# Shaping a minibinder against the ribonuclease P protein component

The target was the protein component of ribonuclease P from Gammaproteobacteria, part of the enzyme that trims precursor tRNAs. All structures and binding effects described here came from computer predictions, not experiments.

Target sequence: MTNNDYKYPKTARLLSSKQFKNVFDFSDKKIHQPHLMTFIKKNELKNARLGLAITKKKVPTAVARNNLKRLIREDFRICNKNLGNVDIVFIVKKPIKEISDNELKKQIKVIFNKIMSYKV

Starting design: MDYILEMVLEVYEELKEEAGSGPVDFIEFVDEVFDRMEISLGRELTPEDYDEIFDLAKRVLDEKQQ

This is the structural model for those sequences.
């Protein structure tokens, strides 16, 4: 791993359309928050993986998309050892322009708490 | 269901026309259906609505593109 990759290493990423499609087709659970929808599928690996499918339509600016990605990745990193062997995909189902960063963080935290609770 | 299916098919045909010979992107497709269904129904979509739309859009795109 390179120094920049250790925070979100390649082994913790969903990277290909085939990997995303596998989660979409065979998810075990879907979790909803007002602005976010998340798909969870058990994997055959020894770690969790995260995929982010964020459209320009729902999050128009690159700054806002990068901010959302950082917030989700931070909770993924913090929760990592408690997530189990799952593939996780986030999509934005409603525009986030008019909600605060605090509200966005709350929704992300609820989702990760539900993923961890689902495992136990 | 018939209403959601009609919307999914309508959106697919519009996006296919815009894409020309290329494939329709799945996330952009389902995202457009979400927006149009919310407008058409005149209410916020429920989690069940989102799940149904997502699953229908996925099946339609799979069938139309392979």

The 66-residue binder rested its second and third helices on the target. Its F26, I27 and F54 gathered around target F24, with F54 also reaching M37 and F39 on the target's strands. Binder D31, E32, D35 and E44 paired with the target's loop lysines K57, K58 and K94. Along the third helix, binder D51 hydrogen-bonded to target H32, while D55, K58 and D62 formed salt bridges with target K30, D25 and K21, respectively.

Each round made substitutions in the template, meaning the best design so far, and was judged against it.

## Round 1

The substitutions were I to V at position 27, E to D at position 32 and P to L at position 47. I27 had lain against target F24, A53 and T55, E32 had paired with target K57, and P47 had touched target H32.

The variant ranked lower and was dropped. V27 no longer reached T55, and binder K58 lost its salt bridge to target D25, though D32 and L47 kept their partners. No one substitution could be blamed.

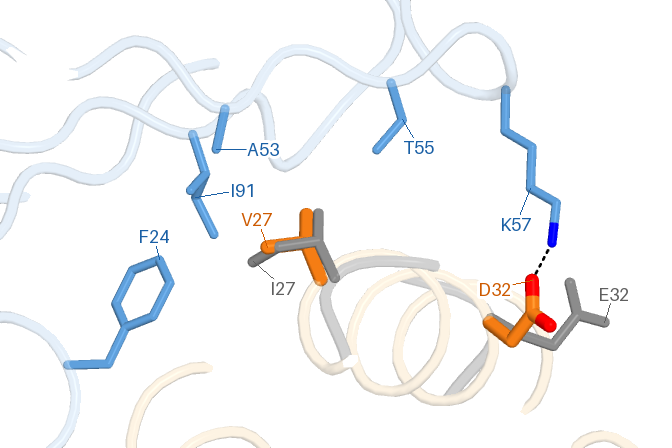
I to V at position 27 and E to D at position 32 near target F24, A53, T55, K57 and I91, with old side chains gray, new ones orange and target residues blue. Only one of the repeated predictions is pictured each time, with dashes for its possible hydrogen bonds; the text counts only contacts that most of the models share.

## Round 2

I to V at position 27 came with F to I at position 54. Both original residues had contacted target F24, and F54 had also covered M37 and F39.

The variant scored level with the template, which stayed. I54 exchanged target F24 for K30, while V27 added target I91 and binder F26 reached target F39. These gains may have offset the missing ring.

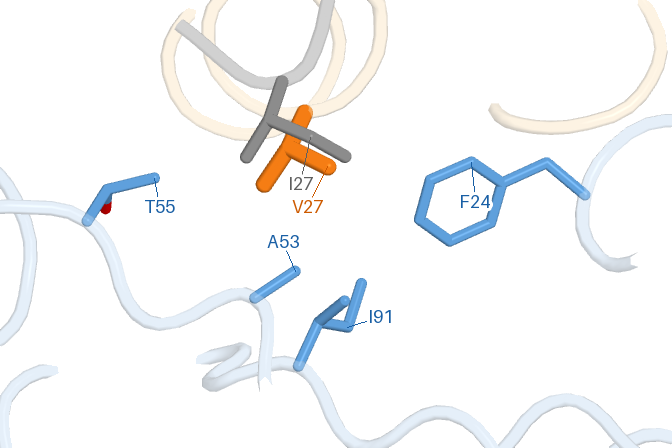
I to V at position 27 beside target F24, A53, T55 and I91.

## Round 3

This round changed P to D at position 47, which had rested on target H32, and K to R at position 58, which had lain against target F24 and paired with D25.

The pair scored above the template and was carried forward. D47 kept H32 and added a salt bridge to target K93, while R58 kept the lysine's partners. An extra acid plausibly suited this lysine-rich surface, although the arginine may also have contributed.

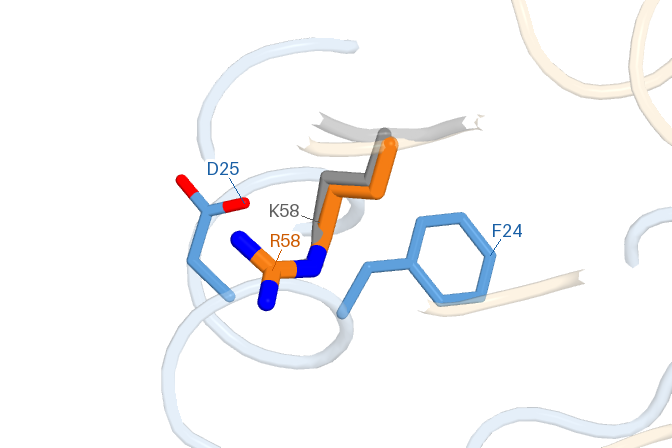
K to R at position 58 beside target F24 and D25.

## Round 4

The substitution was E to A at position 38, where the glutamate had only grazed target K94.

It was predicted to be harmless, but brought no gain and was not kept. A38 had no lasting contact with the target, so this position probably contributed little.

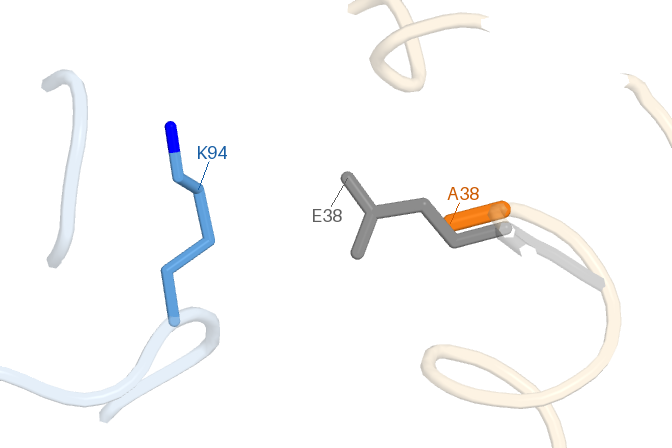
E to A at position 38 near target K94.

## Round 5

Next came D to L at position 35. The aspartate had formed salt bridges with target K57 and K58.

By the model, the variant was less likely to bind, and it was discarded. L35 engaged neither lysine, which suggested that this loop needed a complementary charge that hydrocarbon could not replace.

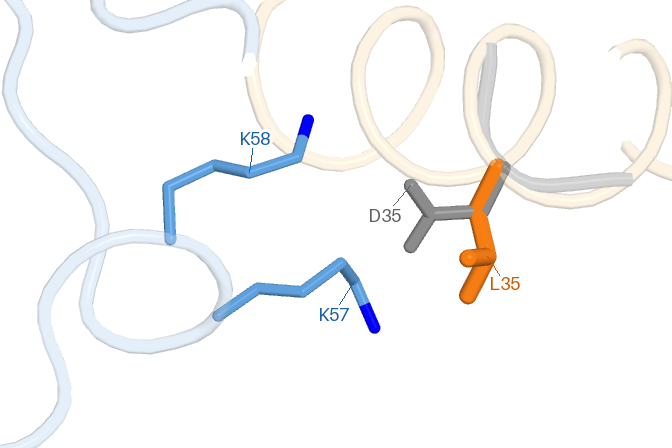
D to L at position 35 near target K57 and K58.

## Round 6

F to R at position 26 was combined with E to I at position 38. F26 had leaned on target F24, and E38 had brushed target K94.

The combination scored below the template. R26 still touched F24 but brought positive charge close to target K21, and I38 found no partner. Since position 38 had tolerated alanine, repulsion at position 26 was the likelier cause.

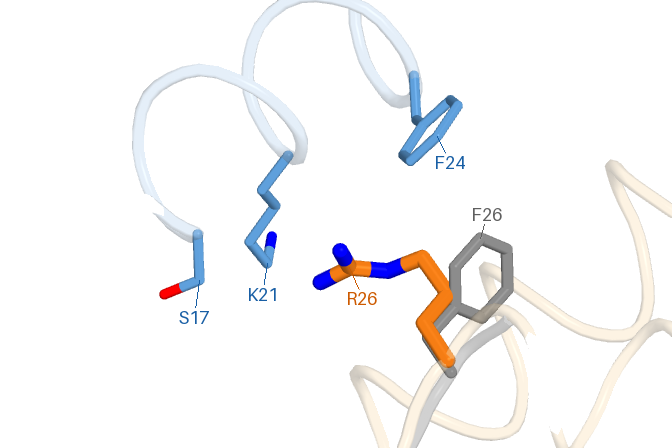
F to R at position 26 near target S17, K21 and F24.

## Round 7

The substitutions were Y to R at position 50 and F to M at position 54. In the template, Y50 lay along target K93, and F54 nestled among target F24, M37, F39 and I91.

This variant ranked far lower, and the model could not place it reliably on the target. Losing both rings while adding positive charge near K93 may have been responsible, but there were no dependable contacts to examine.

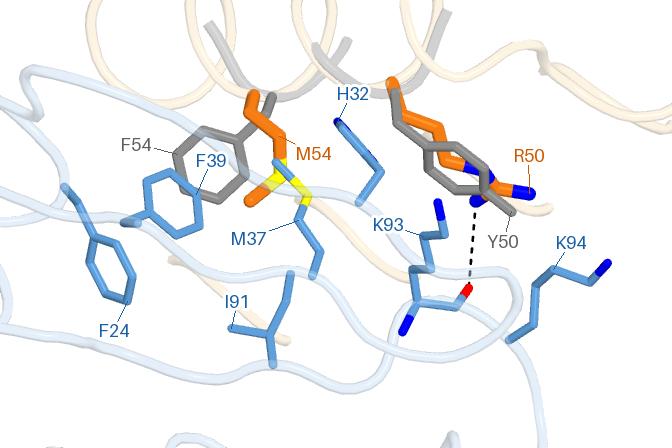
Y to R at position 50 and F to M at position 54 with target F24, H32, M37, F39, I91, K93 and K94.

## Round 8

Here E to R at position 28 accompanied E to D at position 32. The glutamates had touched target T55 and paired with target K57, respectively.

The ranking was essentially unchanged, and the template stood. R28 lost touch with the target, while D32 preserved the salt bridge. Apparently the contact at position 28 was dispensable, and either acid could serve at position 32.

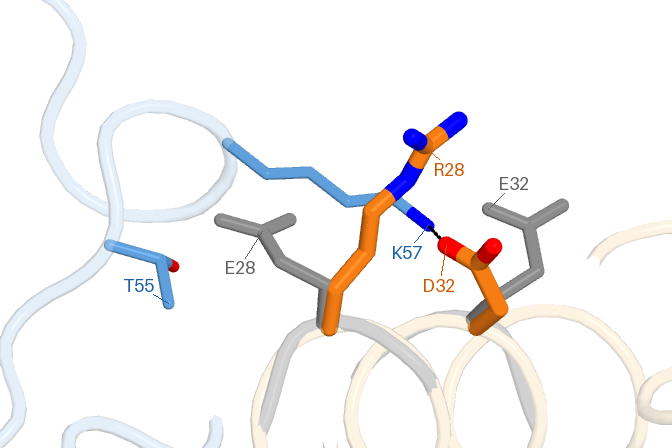
E to R at position 28 and E to D at position 32 near target T55 and K57.

## Round 9

E to R at position 28, the T55 contact, was now joined by D to Q at position 47. D47 had touched target H32 and paired with target K93.

Together they were predicted to be harmful. R28 again sat clear of the target, and Q47 kept H32 but lost the salt bridge. As R28 had been tolerated in round 8, suspicion fell mainly on the missing charge at position 47.

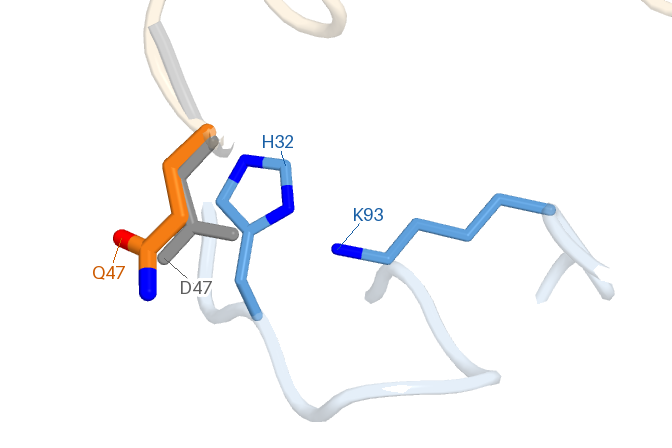
D to Q at position 47 beside target H32 and K93.

## Round 10

The lone substitution was E to G at position 32, the partner of target K57.

The template ranked higher than this variant. G32 scarcely reached K57, so the lost salt bridge was a likely cause, perhaps compounded by glycine's tendency to loosen a helix.

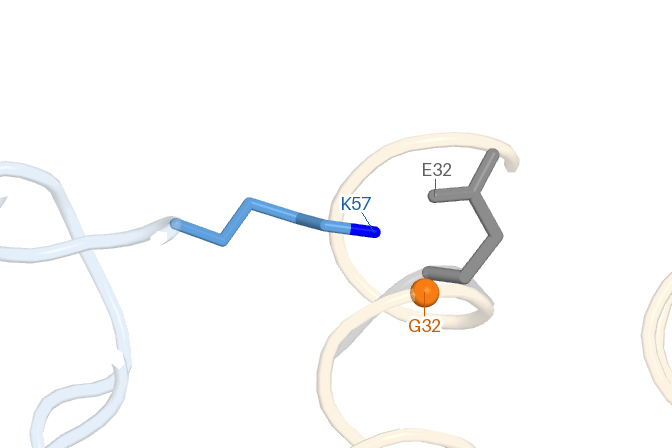
E to G at position 32 near target K57.

## Round 11

This round tried E to A at position 32 and E to K at position 44. The glutamates had formed salt bridges with target K57 and K94, respectively.

The model rated the variant less likely to bind, and it was set aside. Neither new residue held a target contact. Alanine suits helices, so lost charge pairing seemed the simplest explanation, though the two positions could not be separated.

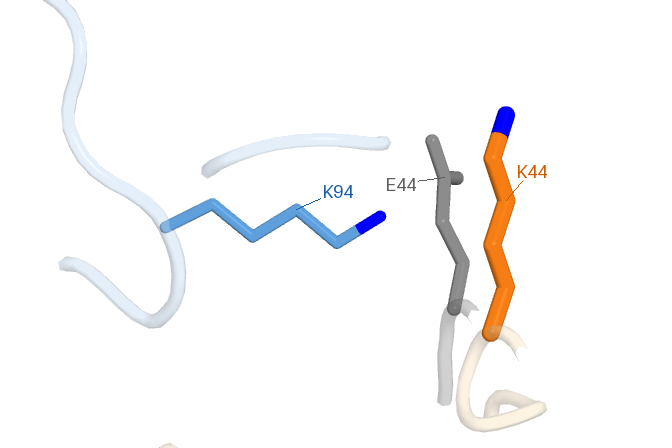
E to K at position 44 near target K94.

## Round 12

The substitution was Y to V at position 50, where the ring had rested against target K93.

The variant scored far below the template. V50 touched target H32 and M37 as well as K93, but binder F54 came away from target F24. The small, branched side chain may have made the third helix sit differently, so its extra neighbors did not mean a better fit.

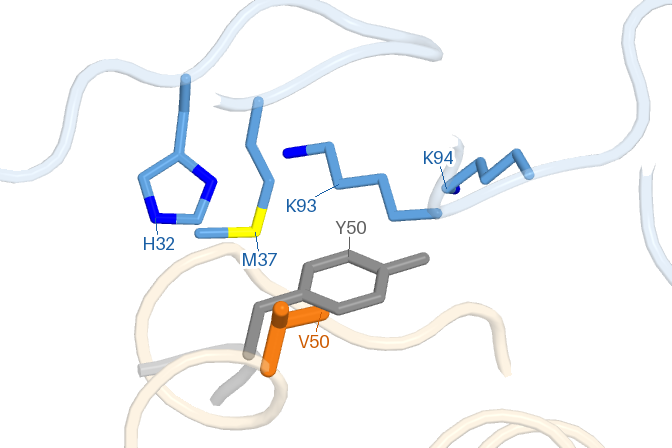
Y to V at position 50 among target H32, M37, K93 and K94.

## Round 13

D to Q at position 51 altered the residue that lay against target H32 and hydrogen-bonded to it.

This was predicted to be very harmful. Q51 kept the hydrogen bond but leaned on target K30, while binder R58 lost target F24 and binder I27 lost target T55. The bond alone was evidently insufficient, and aspartate's short reach or negative charge probably mattered too.

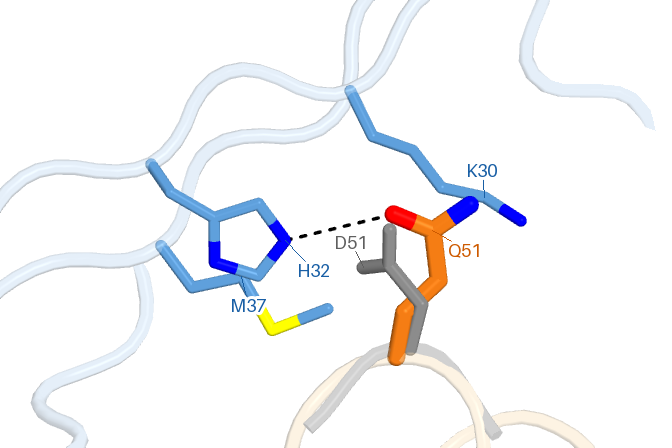
D to Q at position 51 beside target K30, H32 and M37.

## Round 14

Next was F to V at position 34. In the template, this phenylalanine made only glancing contact with target I91 and K93.

The variant ranked far lower. V34 only skimmed target K58 and K93. Meanwhile, binder D31 lost its salt bridge to target K58, binder I27 lost target A53, and binder F54 lost target F24. The ring's bulk may have supported the surrounding interface despite its faint direct contacts.

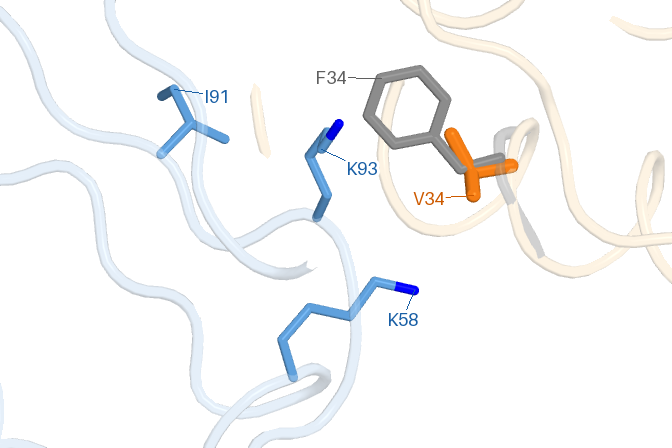
F to V at position 34 near target K58, I91 and K93.

## Round 15

The substitutions were E to L at position 28, D to Y at position 31 and F to Y at position 34. E28 had touched target T55, D31 had hydrogen-bonded to T55 and paired with target K58, and F34 had grazed target I91 and K93.

The trio scored below the template. Y31 lay against target K57, K58 and V92 and bonded to the V92 backbone, while L28 and Y34 only brushed target K57 and M37, respectively. These contacts may not have repaid the loss of D31's polar interactions, though no substitution was isolated.

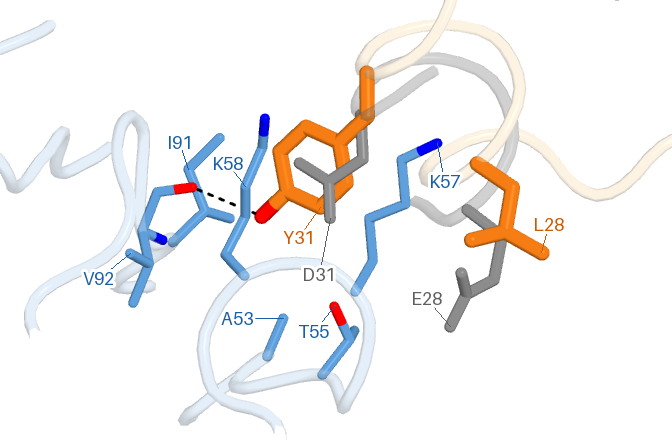
E to L at position 28 and D to Y at position 31 near target A53, T55, K57, K58, I91 and V92.

## Round 16

The substitution was F to W at position 34, again replacing the ring that lightly touched target I91 and K93.

It was predicted to be helpful, and the variant became the template. W34 settled against target M37 and I91, although binder F54 gave up M37 and binder I27 gave up T55. The larger ring probably filled this nonpolar patch more fully than phenylalanine, tyrosine or valine had.

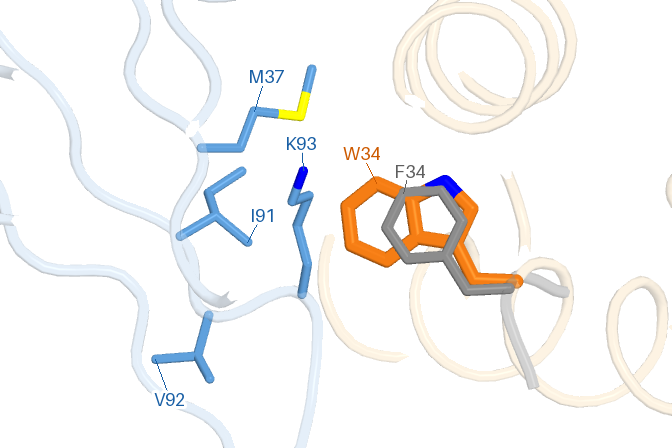
F to W at position 34 beside target M37, I91, V92 and K93.

## Round 17

This round combined E to R at position 6, E to K at position 10 and I to V at position 27. The glutamates, on the first helix, had no persistent target contacts, while I27 touched target F24 and A53.

The variant ranked higher and took over as the template. R6 and K10 stayed off the interface, V27 kept the same partners, and binder F54 lost target I91. The contacts did not explain the gain.

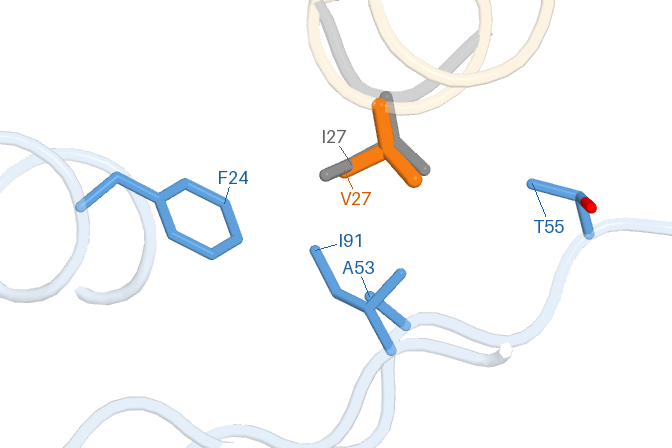
I to V at position 27 near target F24, A53, T55 and I91.

## Round 18

D to S at position 31 was paired with Y to H at position 50. D31 had hydrogen-bonded to target T55 and paired with target K58, and Y50 had lain along target K93.

By the model, this variant was less likely to bind, so the template remained. H50 still met K93, but S31 lost both polar interactions and only skimmed the nearby loops. That loss, the smaller ring at position 50, or both could have accounted for the drop.

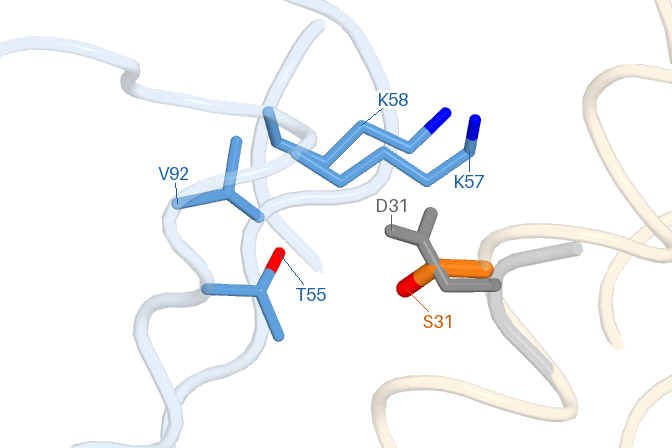
D to S at position 31 near target T55, K57, K58 and V92.

## Round 19

The substitutions were V to S at position 27, Y to D at position 50 and D to Y at position 51. V27 had contacted target F24 and A53, Y50 had contacted target K93, and D51 had hydrogen-bonded to target H32.

The variant scored far below the template, with no trustworthy placement on the target. Positions 50 and 51 had each proved sensitive alone, and serine removed nonpolar surface, so all three changes may have contributed.

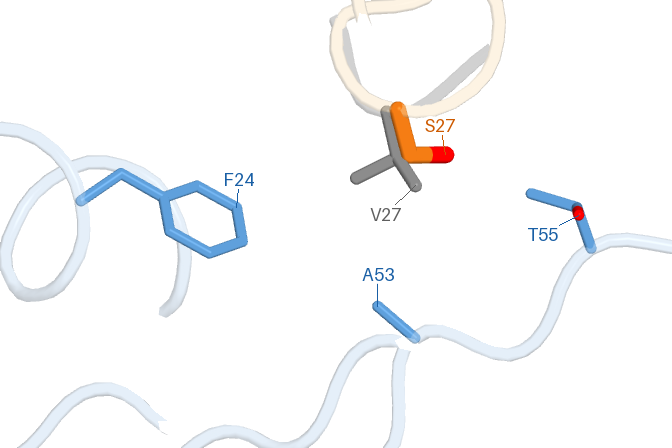
V to S at position 27 near target F24, A53 and T55, with the variant overlaid on the earlier design's pose.

## The final design

The best design came from round 17 and carried the substitutions of rounds 3, 16 and 17: R6, K10, V27, W34, D47 and R58. It ranked far higher than the start, and its interface was predicted with confidence.

Final sequence: MDYILRMVLKVYEELKEEAGSGPVDFVEFVDEVWDRMEISLGRELTDEDYDEIFDLARRVLDEKQQ

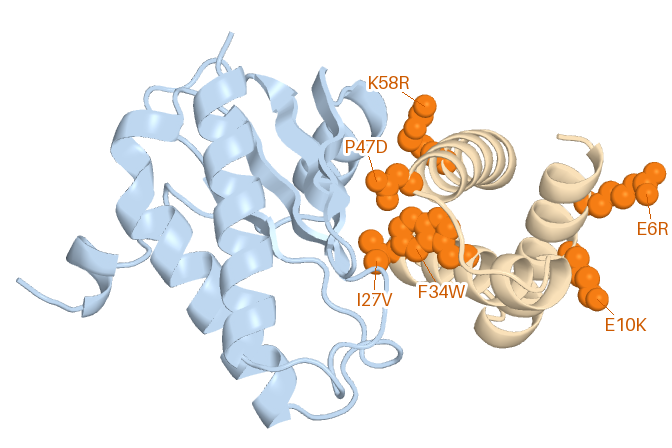
The whole final complex, with the target pale blue, the binder pale orange and side chains that differ from the start as orange spheres.

## What this target wants from a binder

The predictions favored a nonpolar center ringed by acids. At the center, binder F26, V27 and F54 covered target F24, A53 and F39, with some latitude at positions 27 and 54. Position 34 did best with tryptophan against target M37 and I91, and position 50 with tyrosine along target K93.

Around it, the model favored aspartate at position 51 for target H32, and acids at positions 31, 32, 35 and 47 for target K57, K58 and K93. The evidence was most direct for positions 32, 35 and 51. Binder E44, D55 and D62 met target K94, K30 and K21, and R58 met target D25, but none was tested alone. Positions 28 and 38 appeared permissive.

The predictions argued against shrinking the rings at positions 34 and 50, neutralizing the acids that face lysines or H32, and placing positive charge beside the target's lysines.